Tuning an antibody Fv against Salmonella YaaI

YaaI is a UPF0412 family protein from Salmonella typhimurium. The site in question combines strands with exposed backbone and a loop whose hydrophobic center is flanked by positively charged side chains.

The target sequence: NDHKILGVIAMPRNETNDLTLKIPVCRIVKRIQLTADHGDIELSGASVYFKTARSASQSLNVPSSIKEGQTTGWININSDNDNKRCVSKITFSGHTVNSSDMARLKVIGDD

The starting Fv: VH: QVQLQESGPGLVKPSQTLSLTCSFSGFSLSTDGNGVGWIRQPSGKGLEWLAHILWNDDTEYNPSLKSRLTISKDTSKNQVSLKITSVTAADTAVYFCARIVSAEQAFDSWGQGTLVTVSS VL: DIQMTQSTSSLSASVGDRVTITCRASQSVGTNLNWYQQKPGKAVKLLIYWAFMLHSGVPSRFSGSGSGTDYTLTISSLQQEDFATYFCQQNFDTPPTFGQGTKLEIK

This is the structural model for those sequences.
Amino acid sequence: NDHKILGVIAMPRNETNDLTLKIPVCRIVKRIQLTADHGDIELSGASVYFKTARSASQSLNVPSSIKEGQTTGWININSDNDNKRCVSKITFSGHTVNSSDMARLKVIGDD
Amino acid sequence: QVQLQESGPGLVKPSQTLSLTCSFSGFSLSTDGNGVGWIRQPSGKGLEWLAHILWNDDTEYNPSLKSRLTISKDTSKNQVSLKITSVTAADTAVYFCARIVSAEQAFDSWGQGTLVTVSS
Amino acid sequence: DIQMTQSTSSLSASVGDRVTITCRASQSVGTNLNWYQQKPGKAVKLLIYWAFMLHSGVPSRFSGSGSGTDYTLTISSLQQEDFATYFCQQNFDTPPTFGQGTKLEIK
């Protein structure tokens, strides 16, 4: 069901920091899942950014490895705060493994 | 079935205000993640984004035209309006409205367009 | 503003050909890159979003690739209904901007 997709990012084969998924029409989400397609993905970090006037961001506890076809468990966004937050950007650091192409990281959100 | 349709005056004289209405069905601007934008295309030219308005009243305008543009919505009527003040021949174009959605960050459904000619 | 350049304004091809249309951004737009198809008198159609995601109802012969500044739209086996003008569009920064278009014509 594509209605929960926040975006998709192509992962280079070389380790790359702060690959940016911009969400110009921001979306209020409480948690995300990640799915890998067209290869395996190794992640070294992720952060979510909000449209609010405060410089608000949150480091995400992402798994270090996602196999092709695997979907992660839910990763909470700001679980200590009931304020609605509109996500405007997510960054990922990592790379593709076990593929000659760039794997695709699909980011799925839940409200 | 998402459908959008533009309506406009066809012919407008220079210096007047151009008013356009987008009527749509198959979605609502009360639903999170939906918006409507306006894009125009002069004859034989590329596409130029003008403005959009989102379900949460967030509005954005093309900076090069911002002083002349006003976008508004009437959620109960499923309509979005665009006004362009002080028109010149450069505003002659086909005007499209289109749905933008957060899931795709794209204009996923477009109207067929309406031609507006600015001529004395 | 981010300028989108489609260096080829017109491209001739035959039914069955593999066709590649290119698009370059004046700065990185990541995967915030969409492809549209336009035919005279018809509503514009979204083909590809997020640089490589196929929009619902679009035939699988269409695919997109690229990130950063260089992007391609590929039609793996051209069909008669694919003769049209194709536009790329960035949605990374305001204003969203479009390439000038590539018209795909019958050879």

All structures and changes in binding described here came from computation, not measurement. Binder residues carry a VH or VL label and are numbered sequentially along each chain, not by an antibody scheme. Unlabeled residues belong to YaaI.

In the starting model, VL Trp50, VL Phe52 and VL Met53 gathered around Val8 on a target strand, while CDR-L3 held Lys22. VH Gln105 lay along the loop at Ile23, Pro24 and Val25, and VH Asp58 paired with Lys51.

Introduced into the binder, VH Val36→Phe, VH Ser102→Thr and VH Gln105→Asp gave a predicted affinity that was severely compromised. Beforehand, VH Ser102 had rested against Val25 and Arg27, VH Gln105 had hydrogen-bonded to the Val25 backbone, and VH Val36 had made no consistent contact. The mutant could not be reliably placed on the target, so the cause remained unclear.

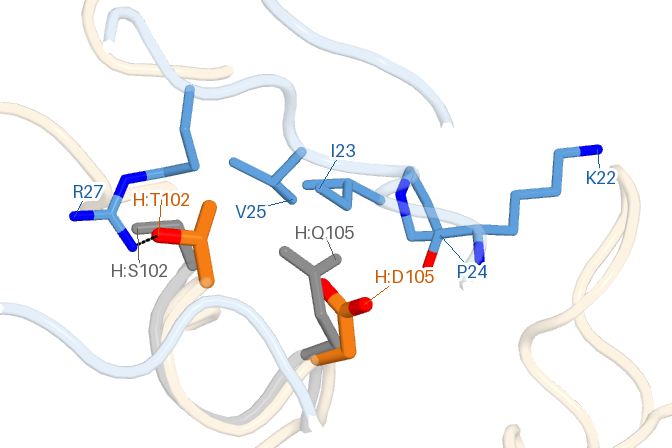
VH Gln105→Asp and VH Ser102→Thr near Pro24, Val25 and Arg27, with old side chains in gray, new ones in orange and target residues in blue. Each close-up shows one of several predicted models, with close polar atoms joined by dashes; the text goes by what most predictions agree on, which may be fewer bonds.

Judged against the running best, still the starting Fv, the mutant with VH Thr59→Lys, VH Gln105→Trp and VL Pro95→Ala had a modelled hold that was neither firmer nor looser, and it was not kept. The tryptophan covered Pro24 and Val25 but gave up the backbone hydrogen bond, while the other mutations made no regular contact with the target. New salt bridges from VH Asp32 to Lys4 and Arg27 may have compensated.

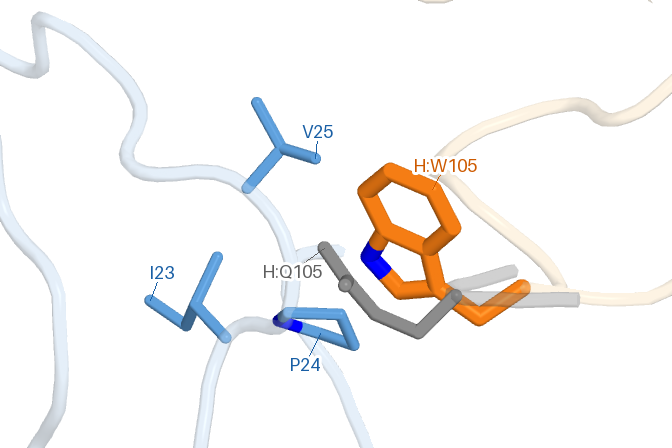
VH Gln105→Trp beside Ile23, Pro24 and Val25.

The prediction for VH Asp32→Asn, VH Trp55→Tyr and VH Ala103→Glu was greatly improved binding, and this became the running best. VH Asp32 had sat near the like-charged Asp111, whereas the neutral asparagine hydrogen-bonded with Arg27 and the Ile28 backbone. VH Tyr55 bonded to the backbone of Cys26, which the tryptophan had only grazed, and VH Glu103 formed salt bridges with Lys4 and Arg27 that alanine could not. Better charge matching and hydrogen bonding plausibly helped, though no single mutation could be credited.

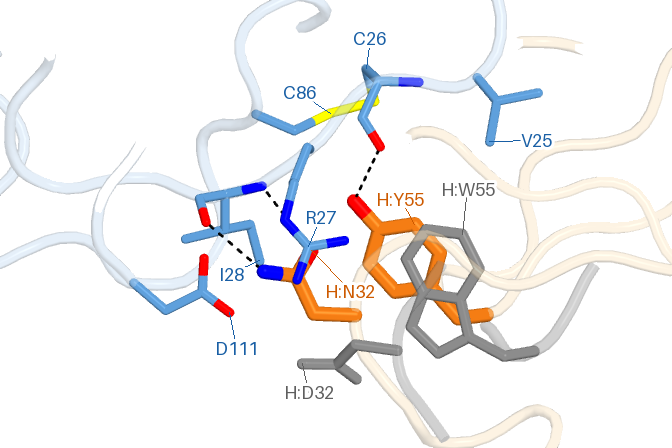
VH Trp55→Tyr and VH Asp32→Asn around Cys26, Arg27, Ile28 and Asp111.

VH Asn34→Ile, VL Leu33→Phe, VL Ala51→Met and VL Pro96→Trp yielded a binder expected to grip slightly more firmly, and all were carried forward. None of the old residues had made regular contact. Now VL Trp96 and the unchanged VL Asn91 leaned on Pro24, and VL Met51 brushed Ala10. Aromatic rings pack well against proline, which may have contributed to the small gain.

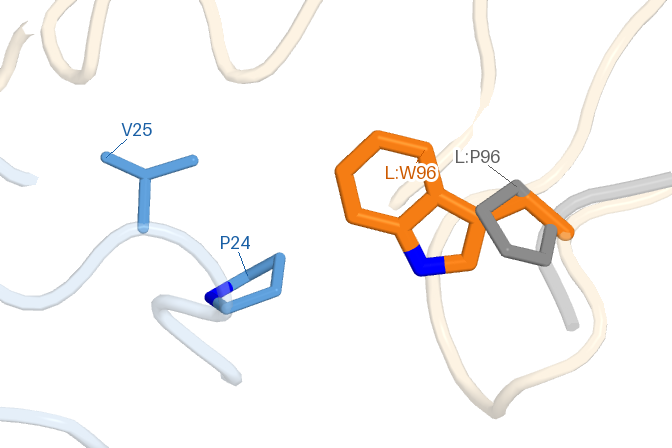
VL Pro96→Trp next to Pro24 and Val25.

With VH Asn32→Ile, VL Asn32→Tyr and VL Phe92→Asp introduced, computed affinity fell sharply. The isoleucine still touched Ile28 but lost the hydrogen bonds to it and Arg27, and the bridge from VH Glu103 to Lys4 disappeared. VL Tyr32 kept the bond to the Lys22 backbone, while VL Asp92 traded packing against that lysine for a salt bridge. Exposed ion pairs compete with water, so this may have been a poor exchange.

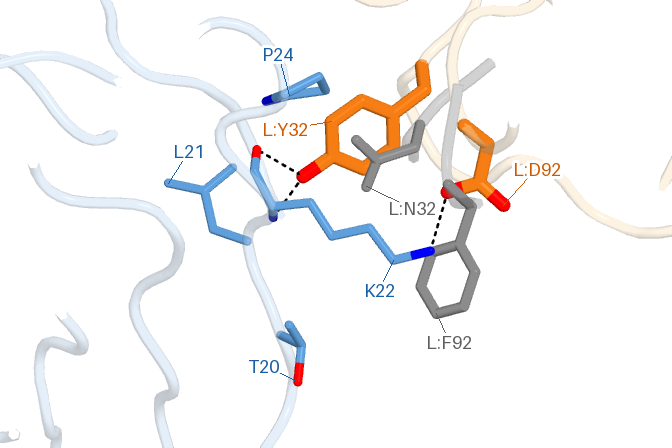
VL Asn32→Tyr and VL Phe92→Asp alongside Thr20, Leu21 and Lys22.

Next to the running best, the mutant carrying VH Asn32→Glu, VL Thr31→Tyr, VL Trp50→Leu and VL Phe92→Leu had a far looser predicted hold. VL Leu50 scarcely reached the surface at Gly7 and Val8 that tryptophan had covered. VL Tyr31 lay along the strand without threonine's bond to the Val8 backbone, and hydrogen bonding to Lys22 was lost too. These losses probably outweighed the new salt bridge from VH Glu32 to Arg27.

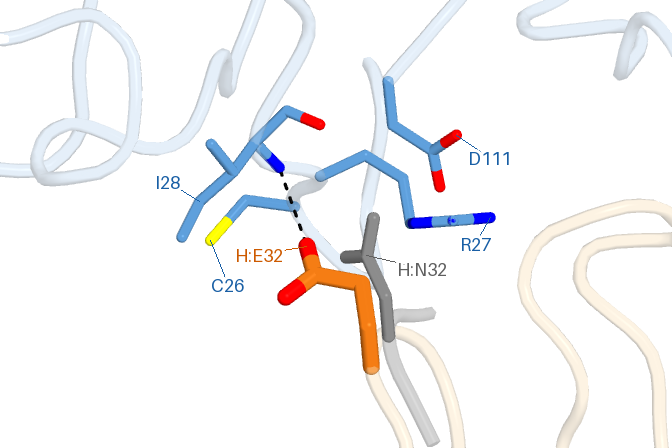
VH Asn32→Glu near Arg27, Ile28 and Asp111.

For VH Asn32→Ser, VH Tyr55→Trp, VH Glu103→Ser and VL Trp96→Pro, the model returned essentially unaltered binding, and the running best stood. VH Ser32 and VL Pro96 fell out of contact, and VH Ser103 exchanged the Lys4 salt bridge for contact with Ile5. VH Trp55 lacked tyrosine's backbone bond but settled against Cys26 and Cys86, perhaps offsetting the losses.

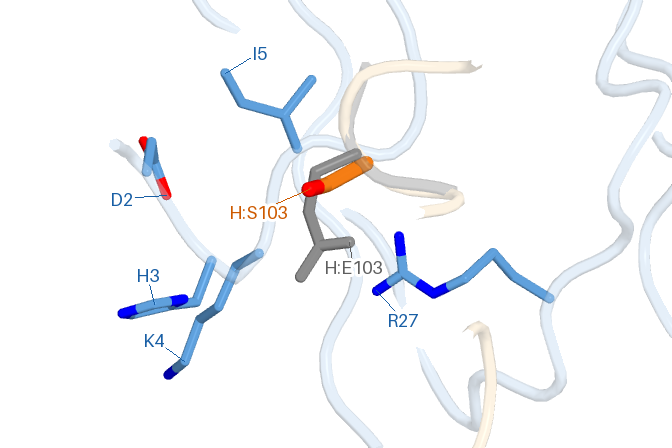
VH Glu103→Ser among Lys4, Ile5 and Arg27.

VL Met53→Ser produced a binder predicted to grip about as firmly as the running best, and it was not kept. Methionine had touched Val8, while serine made no lasting contact. VL Thr31 picked up packing on that valine, which suggested that neighbors could cover for the loss.

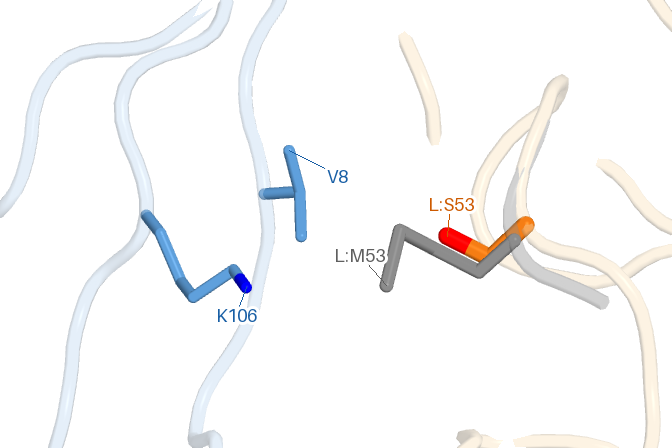
VL Met53→Ser with Val8 and Lys106.

Placed in the binder alone, VH Leu54→Ala slightly improved the predicted affinity and joined the running best. Leucine had pressed against Val25, which alanine only skimmed. However, VH Tyr55 now met Val25, VH Ser102 packed against Arg27 and VL Phe92 reached Thr20. The smaller side chain may have let the surrounding loops seat better.

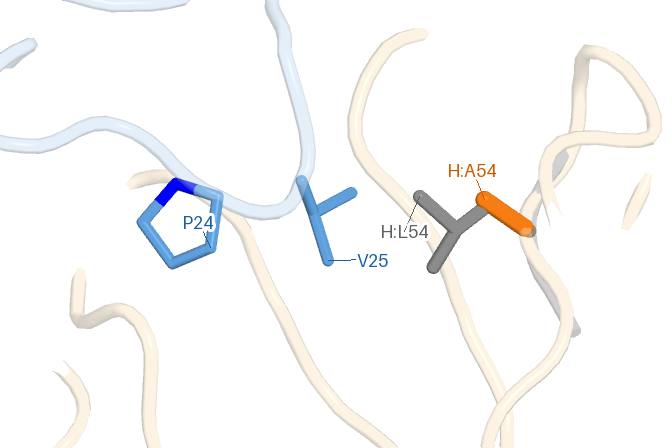
VH Leu54→Ala facing Pro24 and Val25.

Compared with that new running best, the VH Glu60→Trp mutant's computed hold was about the same, so the glutamate stayed. Its salt bridge to Lys51 gave way to glancing contact with Pro24 and Val25. That bridge appeared dispensable, possibly because VH Asp58 also paired with Lys51.

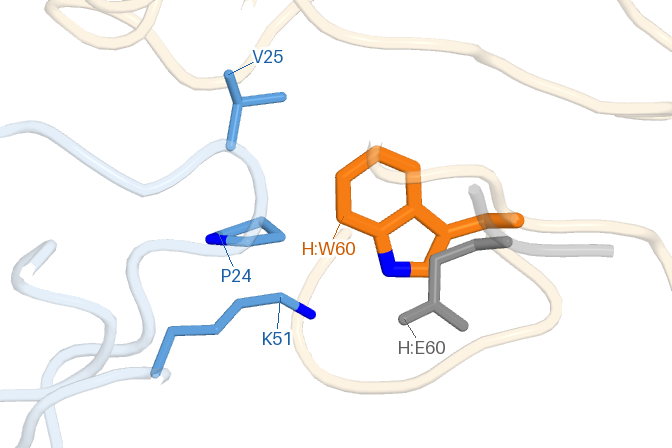
VH Glu60→Trp near Pro24, Val25 and Lys51.

Modelling VH Asn32→Ser, VH Gln105→Tyr, VL Asn91→Ser and VL Trp96→Pro indicated impaired binding. VH Tyr105 stayed on Pro24 and Val25 but lost Ile23 and the backbone bond, while both VL mutations withdrew packing from Pro24. VH Ser32 bonded to Arg27 but let go of Ile28. Thinner coverage of the central loop was a likely cause.

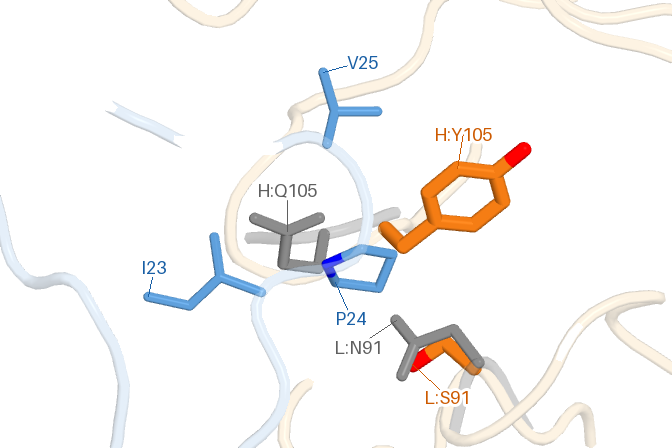
VH Gln105→Tyr and VL Asn91→Ser around Ile23, Pro24 and Val25.

VH Glu60→Tyr, VH Glu103→Gly, VH Gln105→Trp and VL Trp96→Pro yielded a binder expected to grip far less firmly. The mutated glutamates' bridges to Lys51 and Lys4 vanished, as did the packing of VL Trp96 on Pro24. VH Trp105 bonded to the backbone at Lys22 instead of Val25, and VH Tyr60 to that of Pro24. Each position had tolerated change in another mutant, so the losses may have accumulated, or glycine may have loosened CDR-H3.

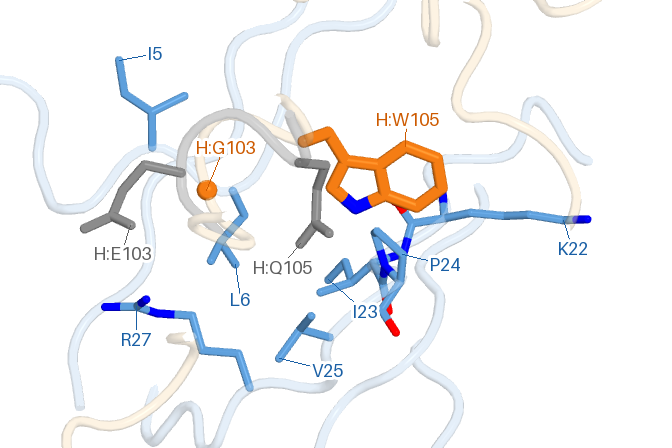
VH Gln105→Trp and VH Glu103→Gly with Ile5, Lys22, Pro24 and Val25.

Introducing VH Asn32→Asp, VH Ile34→Asn, VH Thr59→Lys and VH Glu103→Ser roughly conserved the predicted affinity, leaving the running best in place. Serine dropped the Lys4 salt bridge, but VH Asp32 paired with Lys4 and Arg27 despite its proximity to Asp111. The other mutated positions had little or no contact before or after. One acid seemed able to stand in for another.

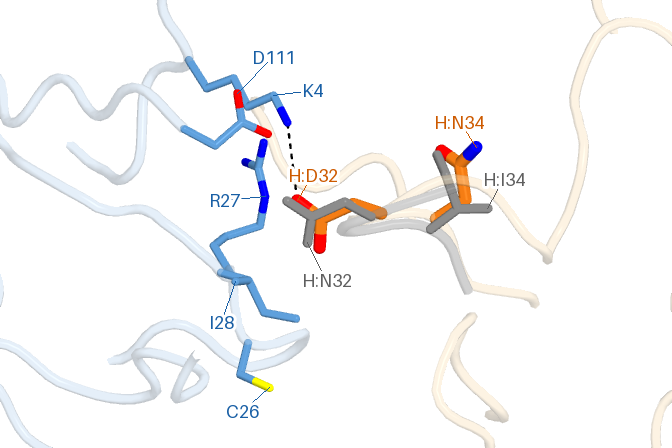
VH Asn32→Asp and VH Ile34→Asn shown with Lys4, Arg27 and Asp111.

Set against the running best, the mutant with VH Asn32→Leu, VH Gln105→Met and VL Phe92→Asp had a much looser modelled hold. VH Asn32 had engaged Arg27 and Ile28, VH Gln105 had bonded to the Val25 backbone, and VL Phe92 had rested on Thr20 and Lys22. No dependable model of the complex emerged, so there were no new contacts to explain the drop.

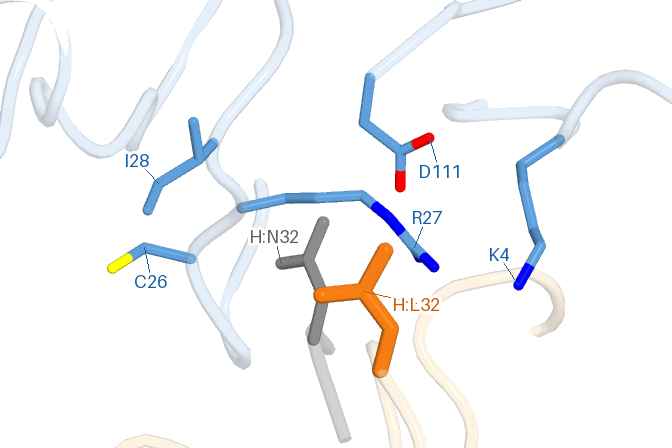
VH Asn32→Leu near Cys26, Arg27 and Ile28.

The computed result for VH Asn32→Ser alone was practically unaltered binding, and it was not adopted. Serine merely brushed Arg27, giving up asparagine's hydrogen bonds and packing there and at Ile28. Those contacts apparently added little, or were balanced by new CDR-H3 packing on Val25 and Ile5.

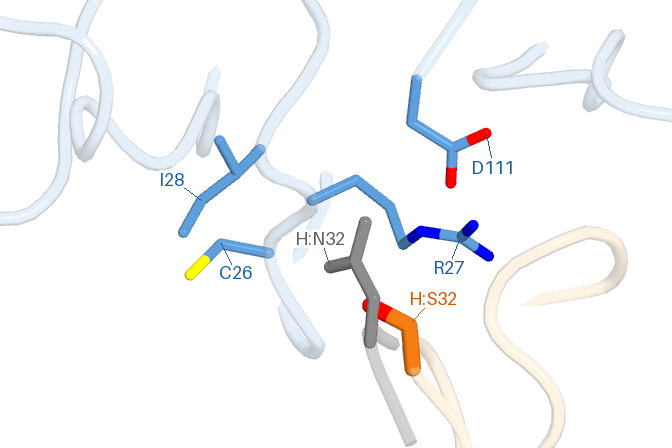
VH Asn32→Ser beside Arg27, Ile28 and Asp111.

The best design overall, predicted to bind far better than the start, carried VH Asp32→Asn, VH Asn34→Ile, VH Leu54→Ala, VH Trp55→Tyr, VH Ala103→Glu, VL Leu33→Phe, VL Ala51→Met and VL Pro96→Trp.

Its sequence: VH: QVQLQESGPGLVKPSQTLSLTCSFSGFSLSTNGIGVGWIRQPSGKGLEWLAHIAYNDDTEYNPSLKSRLTISKDTSKNQVSLKITSVTAADTAVYFCARIVSEEQAFDSWGQGTLVTVSS VL: DIQMTQSTSSLSASVGDRVTITCRASQSVGTNFNWYQQKPGKAVKLLIYWMFMLHSGVPSRFSGSGSGTDYTLTISSLQQEDFATYFCQQNFDTPWTFGQGTKLEIK

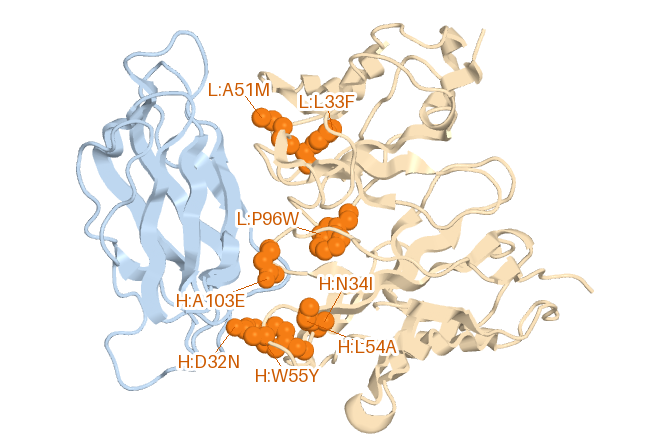
The whole final complex, with YaaI in pale blue, the Fv in pale orange and side chains that differ from the start as orange spheres.

The predictions favored close coverage of the loop from Ile23 to Val25, with VH Gln105 supplying packing and a backbone hydrogen bond, aromatics at VH 55 and VL 96, and a small residue at VH 54. On the strands, they favored the aromatic VL Trp50 and VL Phe92, with small polar side chains at VL 31 and VL 32 bonding to exposed backbone. Acids at VH 103, VH 58 and VL 93 matched Lys4, Lys51 and Lys22. VL 53 and VH 60 tolerated substitution, and serine served about as well as asparagine at VH 32.

The predictions disfavored combinations that put a hydrophobic residue at VH 32 with aspartate at VL 92, shrank VL Trp50 while removing strand hydrogen bonds, or replaced VH Gln105 while stripping packing from Pro24. Those mutations came in groups, so the warnings apply most securely to the combinations.